# Substitutions in a nanobody against an Arcanobacterium DUF3263 protein

The starting design was a 125-residue nanobody (VHH) that could not be placed with confidence anywhere on its target, a DUF3263 domain-containing protein from Arcanobacterium. All structures and effects on binding described here were predicted by computer, and none was measured at the bench.

Target sequence: MESVEKDNPNQLTSIEEKVLTIEESWWKLAPTKDRAITQELGISPMKYYIILSRMLEDKRVWKAKPVLVDRLRRLRDAKADERQLRR

Starting nanobody: QVQLQESGGGTVQPGGSLKLSCSAAPEISRRAVSMGWFRQAPGQEREFVAGIYWDDGSPYYADSVKGRFTISRDNAMNAVYLQMNSVKAEDTAVYYCAAEVLDDDSGFLGGIFYWGQGTQVTVSS

A model of the two together, with the target as the first chain:
Amino acid sequence: MESVEKDNPNQLTSIEEKVLTIEESWWKLAPTKDRAITQELGISPMKYYIILSRMLEDKRVWKAKPVLVDRLRRLRDAKADERQLRR
Amino acid sequence: QVQLQESGGGTVQPGGSLKLSCSAAPEISRRAVSMGWFRQAPGQEREFVAGIYWDDGSPYYADSVKGRFTISRDNAMNAVYLQMNSVKAEDTAVYYCAAEVLDDDSGFLGGIFYWGQGTQVTVSS
């Protein structure tokens, strides 16, 4: 009974778990990532990326999937660097 | 044309070694963030094996292959290699080269994956 109510700061929400699943395997789900997002979560890609952006700075998420988070952080930073160079 | 091309697959005995190669078209390597390998055994989902970050060459591995497989790259040849040592029956799969590449159409966090056609590795006694 007490396992239903918990104070576990490392526990991910259902939305957060689904986001990580999409980032790890979206090519199994749909022809594009945006299609996988709308198909699996029913939210806009813009809302999804806001959620993902916040997750990438959260230690709870890093502890759950450190290799995935490190890869996604490098992708984010590479895109930001490319945009800065284009200026 | 072919954006990623694998080679080097074949049959190997348990405990043996095999080296896979993947060459990337210039448009892939120019904007790649990482390249690496996934594998898929019959009846299983495709799973990550090893990757290498294209900017600094830092490798990263699935736990199941750490200590046995080594990923490396050759920037001049736009190539990625997977050295498979101490192979086990569980390593039997089609191995796919993959690249995660920046694109202009995804959001500020998005990229796109490119996949090769796969090369078969069979570990048999």
């Amino acid at each position: 009974m007490e396992s239903v109510e918990k104070d576990n700061p490392n526990q991910l929400t259902s939305i957060e778990e689904k986001v990580l699943t999409i980032e790890e395997s979206w090519w199994k789900l749909a022809p594009t990532k945006d299609r996988a997002i709308t198909q699996e979560l029913g939210i806009s890609p813009m809302k999804y990326y806001i959620i993902l952006s916040r997750m990438l700075e959260d230690k709870r998420v890093w502890k759950a999937k450190p290799v995935l988070v490190d890869r996604l952080r490098r992708l984010r930073d590479a895109k930001a660097d490319e945009r800065q160079l284009r200026r | 044309q072919v954006q990623l091309q694998e080679s080097g697959g074949g049959t190997v005995q348990p405990g043996g070694s095999l080296k896979l190669s993947c060459s990337a078209a210039p448009e892939i390597s120019r904007r790649a963030v990482s390249m690496g390998w996934f594998r898929q055994a019959p009846g299983q989902e495709r799973e990550f094996v090893a990757g290498i970050y294209w900017d600094d060459g830092s490798p990263y591995y699935a736990d199941s292959v750490k200590g046995r497989f080594t990923i490396s790259r050759d920037n001049a040849m736009n190539a990625v290699y997977l050295q498979m040592n101490s192979v086990k029956a569980e390593d039997t799969a089609v191995y796919y080269c993959a690249a995660e590449v920046l694109d202009d159409d995804s959001g500020f966090l998005g990229g796109i994956f490119y996949w090769g056609q796969g090369t078969q590795v069979t570990v048999s006694s």

Residues are numbered sequentially along each chain, without an antibody numbering scheme. Each design was made from, and compared with, the template, meaning the best design up to that point.

## 1. Leu109Gln

Leu109Gln, in CDR3, lowered predicted affinity. It replaced a hydrophobic side chain with a polar amide of similar size. Neither version had a reliable pose, so no contact could explain the result. Leu109 was kept.

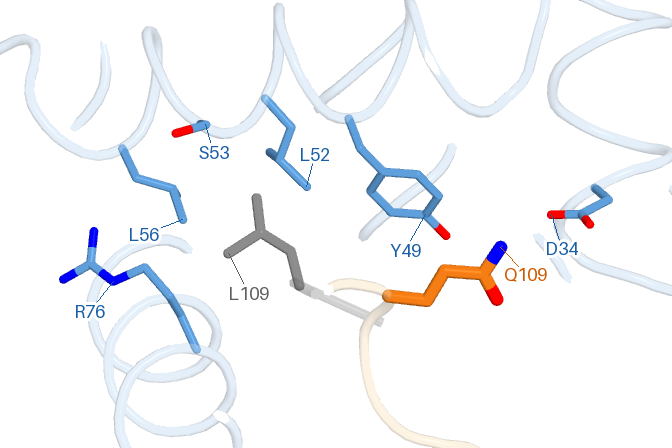
Leu109Gln with target Tyr49, Leu52, Leu56 and Arg76, showing the old side chain in gray, the new one in orange and target residues in blue. Dashes in these pictures mark polar contacts in a single prediction; the description keeps to bonds found in a majority of the models.

## 2. Asp104Leu

Predicted affinity was also lower with Asp104Leu. Trading a negative charge in CDR3 for a branched hydrocarbon left the nanobody's position uncertain, and the template stayed as it was.

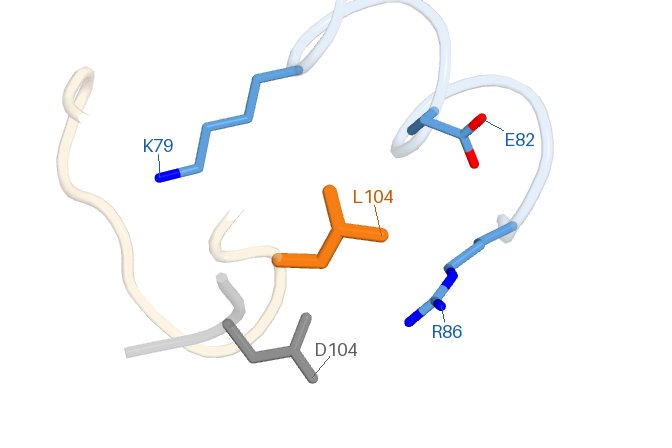
Asp104Leu with target Lys79, Glu82 and Arg86.

## 3. Val33Tyr + Phe113Val

Val33Tyr + Phe113Val gave lower predicted affinity. CDR1 gained an aromatic ring while CDR3 lost one, and still no dependable binding mode emerged. The two effects could not be separated, and both substitutions were dropped.

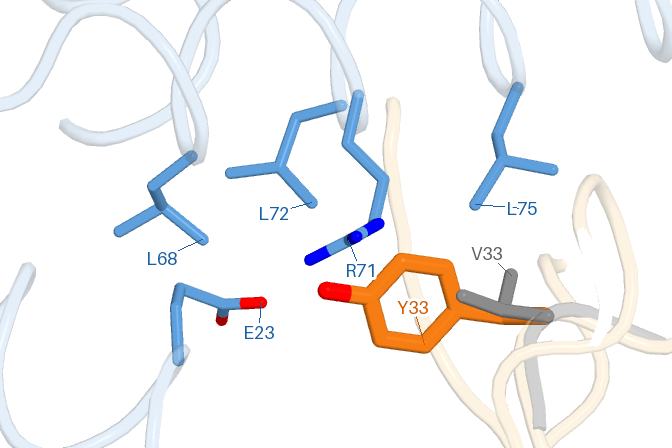
Val33Tyr with target Glu23, Arg71, Leu72 and Leu75, the old binder laid onto the new pose.

## 4. Phe113Gln

With Phe113Gln, predicted affinity fell below the template's. Glutamine offered hydrogen bonding in place of a flat nonpolar surface in CDR3, but the complex remained too uncertain to assign partners to either side chain. The starting design remained the template.

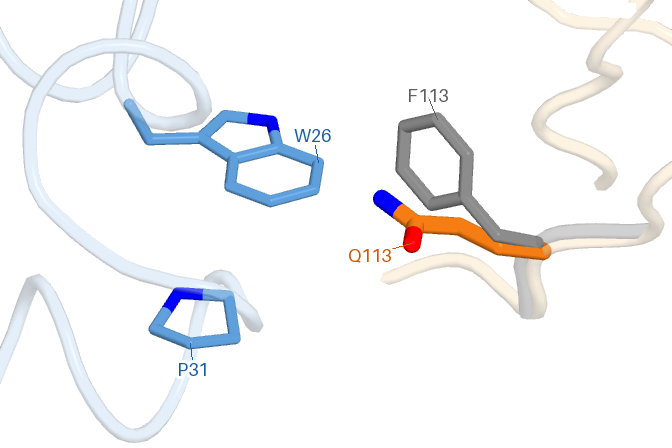
Phe113Gln with target Trp26 and Pro31, the old binder superimposed on the new pose.

## 5. Gly111Ser

Gly111Ser raised predicted affinity, and the nanobody took up a well-defined pose. The new CDR3 serine rested against target Trp26, and its backbone formed a hydrogen bond with that of target Lys33. Since this bond needed no hydroxyl, the benefit may have come partly from replacing a very flexible glycine and narrowing the loop's range of shapes. This design became the template.

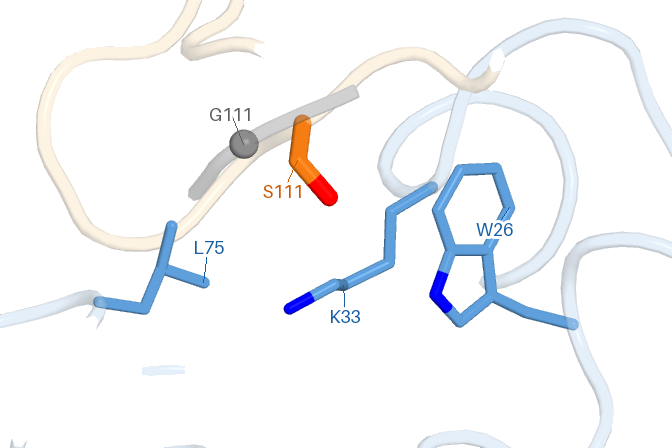
Gly111Ser with target Trp26, Lys33 and Leu75.

## 6. Gly107Val

Predicted affinity was higher again with Gly107Val. The CDR3 glycine had only grazed target Lys79 and Arg83, whereas valine lay against target Met46 and Tyr49, whose thioether and aromatic ring suit a nonpolar neighbor. That packing apparently outweighed two losses: binder Leu102 left target Glu82, and binder Leu109 left target Leu52. Val107 was carried forward.

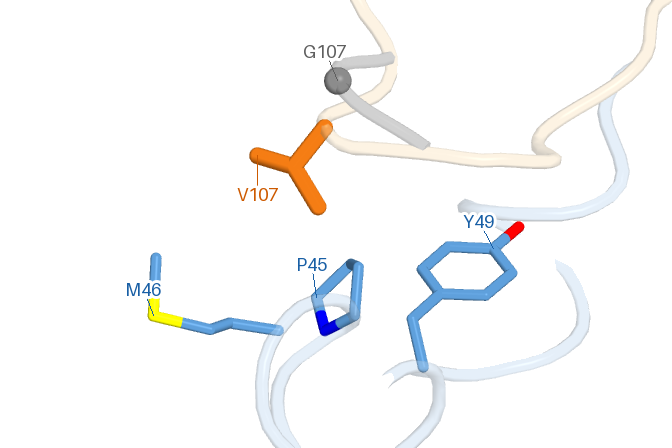
Gly107Val with target Pro45, Met46 and Tyr49.

## 7. Asp56Asn + Phe113Trp

Asp56Asn + Phe113Trp lowered predicted affinity. In CDR2, Asp56 had formed a salt bridge with target Arg74, and the neutral asparagine found no lasting partner. In CDR3, Phe113 had touched both target Trp26 and Trp27, while the bulkier tryptophan reached only Trp26.

The pose also moved. Binder Asp55 met target Arg71 and binder Tyr60 met target Trp27, but binder Tyr53 and Leu102 parted from target Arg74 and Ala78, respectively. Either substitution could have caused the decline, and neither was kept.

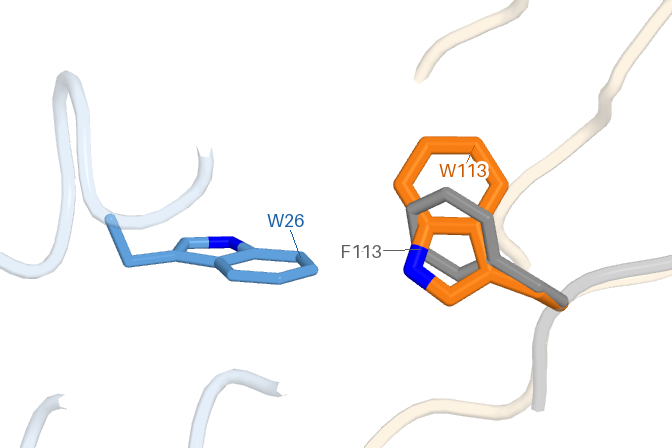
Phe113Trp with target Trp26, the old binder overlaid on the new pose.

## 8. Glu100Leu + Gly110Met + Phe113Gln

Glu100Leu + Gly110Met + Phe113Gln, all in CDR3, gave much higher predicted affinity. Binder position 100 exchanged a salt bridge with target Arg71 for hydrophobic contact with target Trp26. Gly110 had made a backbone hydrogen bond to target Tyr49, and methionine instead laid its long, flexible side chain against target Met46 and Tyr49. Position 113 gave up target Trp26 and Trp27 for a hydrogen bond to the backbone of target Pro31.

The nanobody settled into a different pose. Binder Arg30 paired with target Glu82, framework Phe38 moved from target Trp27 to Trp26 and Pro31, and binder Tyr53 and Asp56 lost target Arg74. Better coverage of two nonpolar patches plausibly drove the gain, though no single substitution could be credited. Phe113Gln alone had been unfavorable in design 4, so its effect either depended on context or was outweighed here. All three entered the template.

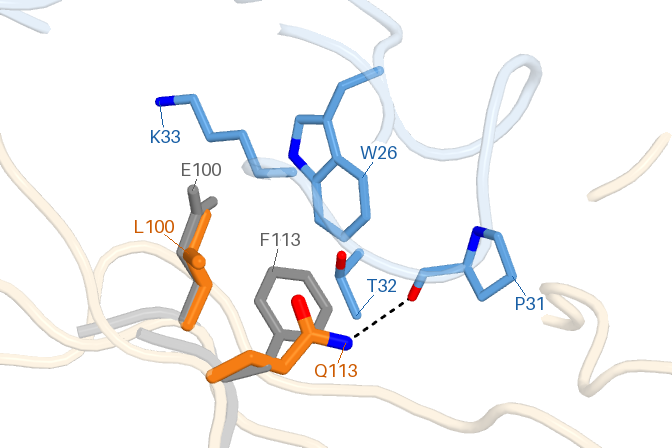
Phe113Gln and Glu100Leu with target Trp26, Pro31, Thr32 and Lys33, the old binder laid onto the new pose.

## 9. Ser34Phe + Val107Pro

Predicted affinity rose with Ser34Phe + Val107Pro. In CDR1, Ser34 had lacked a consistent partner, while phenylalanine reached both target Trp26 and Trp27, whose broad indole rings suit aromatic packing. Binder Val107, since the change of pose, had only brushed target Lys79 and Arg83. Proline made contact with target Met46 and may also have stiffened the loop.

Elsewhere, binder Arg46 met target Pro31, and binder Tyr53 hydrogen-bonded to the backbone of target Glu23 and Glu24. Both substitutions were retained, their separate contributions unknown.

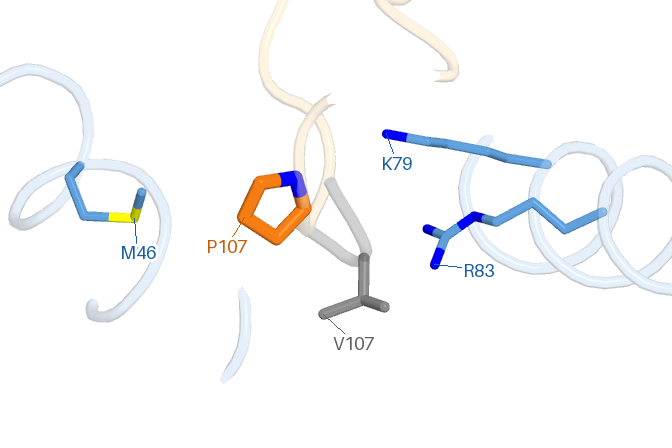
Val107Pro with target Met46, Lys79 and Arg83.

## 10. Asp104Leu + Met110Gly + Ser111Thr

Asp104Leu + Met110Gly + Ser111Thr left predicted affinity about the same. Where Asp104 had made only glancing contacts, leucine lay along target Glu82, Arg83 and Arg86, with a backbone hydrogen bond to Arg83. Thr111 hydrogen-bonded to target Tyr49, which serine had scarcely reached.

Against this, removing the methionine side chain cost its packing with target Pro45, Met46 and Tyr49, and binder Phe108 also lost target Met46. Gains and losses within CDR3 may have cancelled. The template was not replaced.

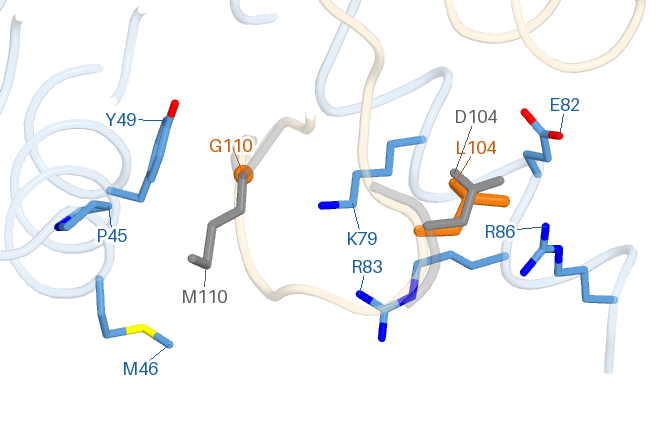
Asp104Leu and Met110Gly with target Met46, Tyr49, Glu82, Arg83 and Arg86.

## 11. Asp105Asn

Asp105Asn made no appreciable difference to predicted affinity. Neutralizing this CDR3 residue removed its salt bridge with target Arg86, while binder Asp104 gained a backbone hydrogen bond to target Arg83. Perhaps the bridge contributed little, or the new bond compensated for it. Asp105 stayed.

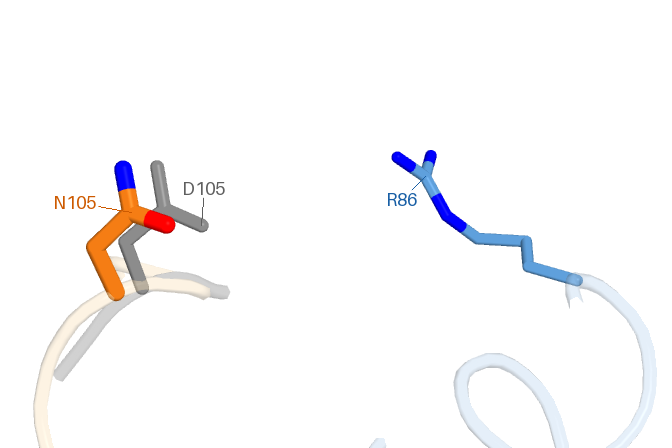
Asp105Asn with target Arg86.

## 12. Phe34Leu + Ser106Glu + Gln113Glu

Predicted affinity was much lower with Phe34Leu + Ser106Glu + Gln113Glu, and the nanobody no longer had a reliable pose. In the template, Phe34 had covered target Trp26 and Trp27, and Ser106 had made a backbone hydrogen bond to target Lys79. Gln113 had touched target Trp26 and Thr32 while bonding to the backbone of target Pro31.

Leucine offers less surface than phenylalanine, and a charged glutamate side chain cannot donate a hydrogen bond to a backbone carbonyl as glutamine can. Either change, or the added charge at binder position 106, might have been responsible. The design was discarded.

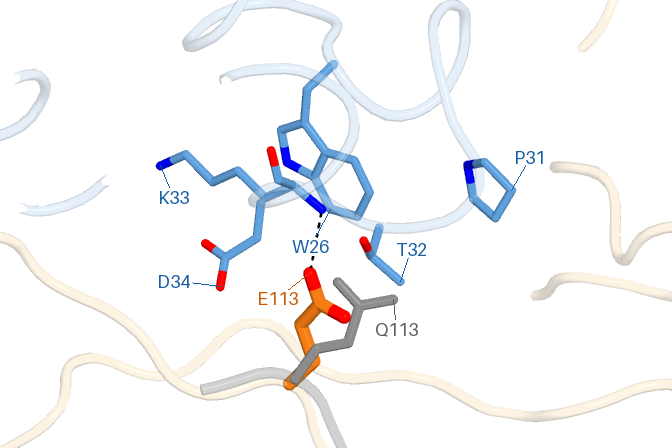
Gln113Glu with target Trp26, Pro31, Thr32, Lys33 and Asp34.

## 13. Ser58Thr

With Ser58Thr, predicted affinity was essentially unchanged. Neither side chain at this CDR2 position held a contact with the target. Salt bridges from binder Asp55 to target Arg71 and from binder Asp105 to target Arg86 disappeared, suggesting that they mattered little. The template kept Ser58.

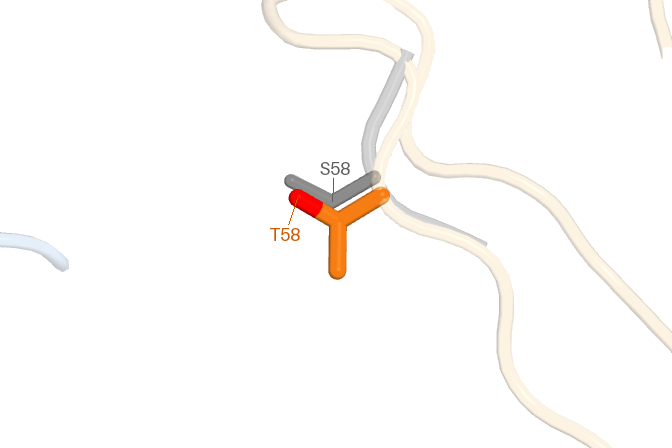
Ser58Thr, with no target residue near enough to be drawn.

## 14. Phe34Ser + Leu100Glu

Phe34Ser + Leu100Glu, which restored two starting residues, lowered predicted affinity. Serine lost the phenylalanine's contacts with target Trp26 and Trp27. Leu100 had rested against target Trp26 and Lys33, whereas glutamate formed a salt bridge with that lysine. Binder Arg46 also came away from target Pro31, among other losses. The new charge pair seemingly could not make up for reduced packing on the tryptophans, and Phe34 and Leu100 were kept.

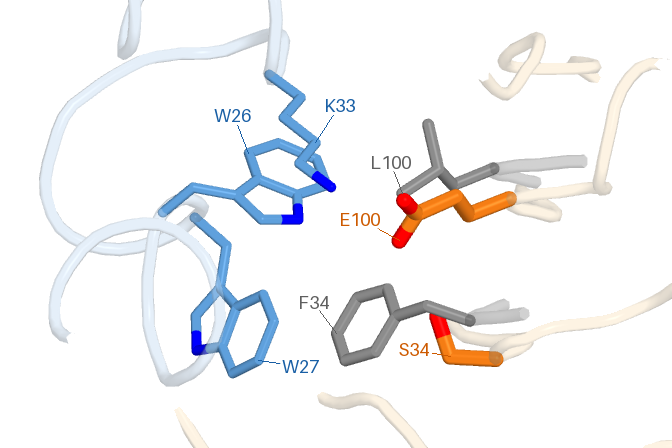
Leu100Glu and Phe34Ser with target Trp26, Trp27 and Lys33.

## 15. Tyr53Leu

Tyr53Leu, in CDR2, produced higher predicted affinity. Leucine preserved the tyrosine's packing against target Trp27 and Arg71 but gave up its hydrogen bonds to the backbone of target Glu23 and Glu24. Framework Phe38 gained contact with target Trp27, while binder Val33 lost target Leu75. The smaller side chain may have allowed a closer fit around Trp27, although the contacts alone did not settle this. The design became the template.

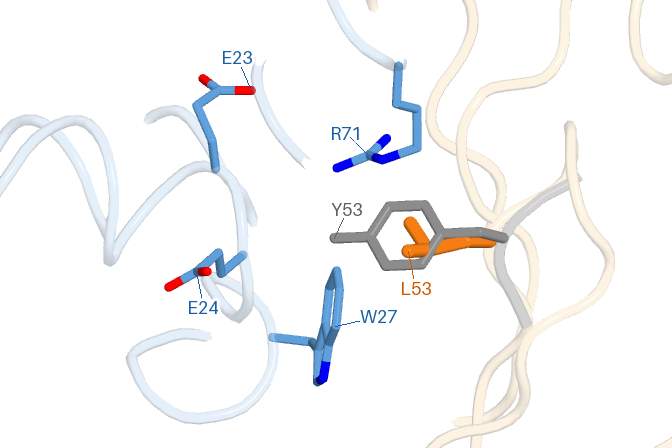
Tyr53Leu with target Glu23, Glu24, Trp27 and Arg71.

## 16. Phe34Val + Leu53Gln + Asp103Trp

Phe34Val + Leu53Gln + Asp103Trp sent predicted affinity far lower. Binder Val34 kept target Trp27 but lost Trp26, and binder Gln53 kept target Arg71 but lost Trp27. In CDR3, Trp103 made the same backbone hydrogen bond to target Lys79 as aspartate, with no new packing from its ring.

Binder Ser111 gained a hydrogen bond to target Tyr49, but binder Arg46, Pro107 and Leu109 separated from target Pro31, Met46 and Tyr49, respectively. Thinner packing across both nonpolar patches was a likely cause, though it could not be traced to one substitution. None was kept.

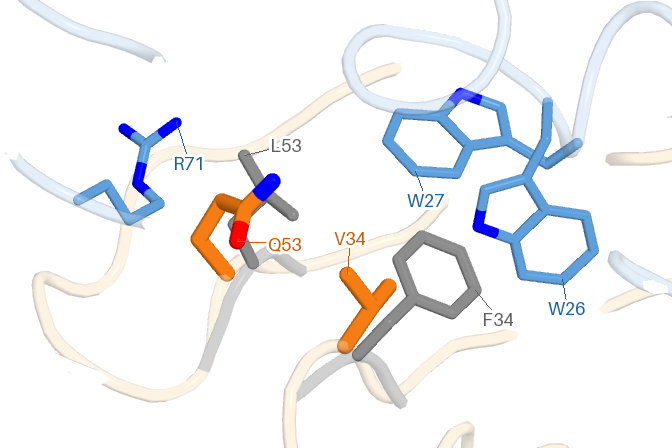
Leu53Gln and Phe34Val with target Trp26, Trp27 and Arg71.

## The final design

Design 15 was the best overall, with a confidently modelled interface and much higher predicted affinity than the start. It carried Ser34Phe + Tyr53Leu + Glu100Leu + Gly107Pro + Gly110Met + Gly111Ser + Phe113Gln.

Final sequence: QVQLQESGGGTVQPGGSLKLSCSAAPEISRRAVFMGWFRQAPGQEREFVAGILWDDGSPYYADSVKGRFTISRDNAMNAVYLQMNSVKAEDTAVYYCAALVLDDDSPFLMSIQYWGQGTQVTVSS

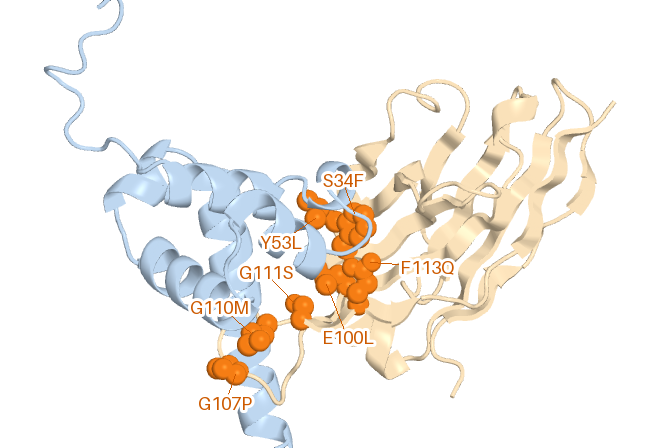
The whole final complex, with the target in pale blue, the binder in pale orange and side chains that differ from the start as orange spheres.

## What this target wants from a binder

The predictions favor nonpolar coverage of two target patches. The first, Trp26 and Trp27, is best served by an aromatic ring at binder position 34 and leucines at 53 and 100, supported by binder Phe38, Phe48 and Tyr60. Beside it, target Pro31 and Thr32 meet binder Trp115 and Gln113, the latter supplying a hydrogen bond donor. The second patch, around target Met46 and Tyr49, takes a hydrophobic stretch of CDR3: Pro107, Phe108, Leu109 and Met110. Serine is preferred over glycine at binder position 111, where it first brought a defined pose.

Polar contacts complete the modelled interface. The backbones of binder residues 103, 106 and 108 bond to target Lys79, and binder Arg30, Glu45 and Asp104 pair with target Glu82, Arg35 and Arg86, respectively. The salt bridges from binder Asp55 and Asp105 appear dispensable.

The predictions disfavor designs that shrink binder position 34, put glutamine at 53 or glutamate at 100, or add acidic side chains at 106 and 113. Those substitutions were tried only in combinations, so the safest lesson is to avoid trading packing on the target's tryptophan pair for polar or charged side chains.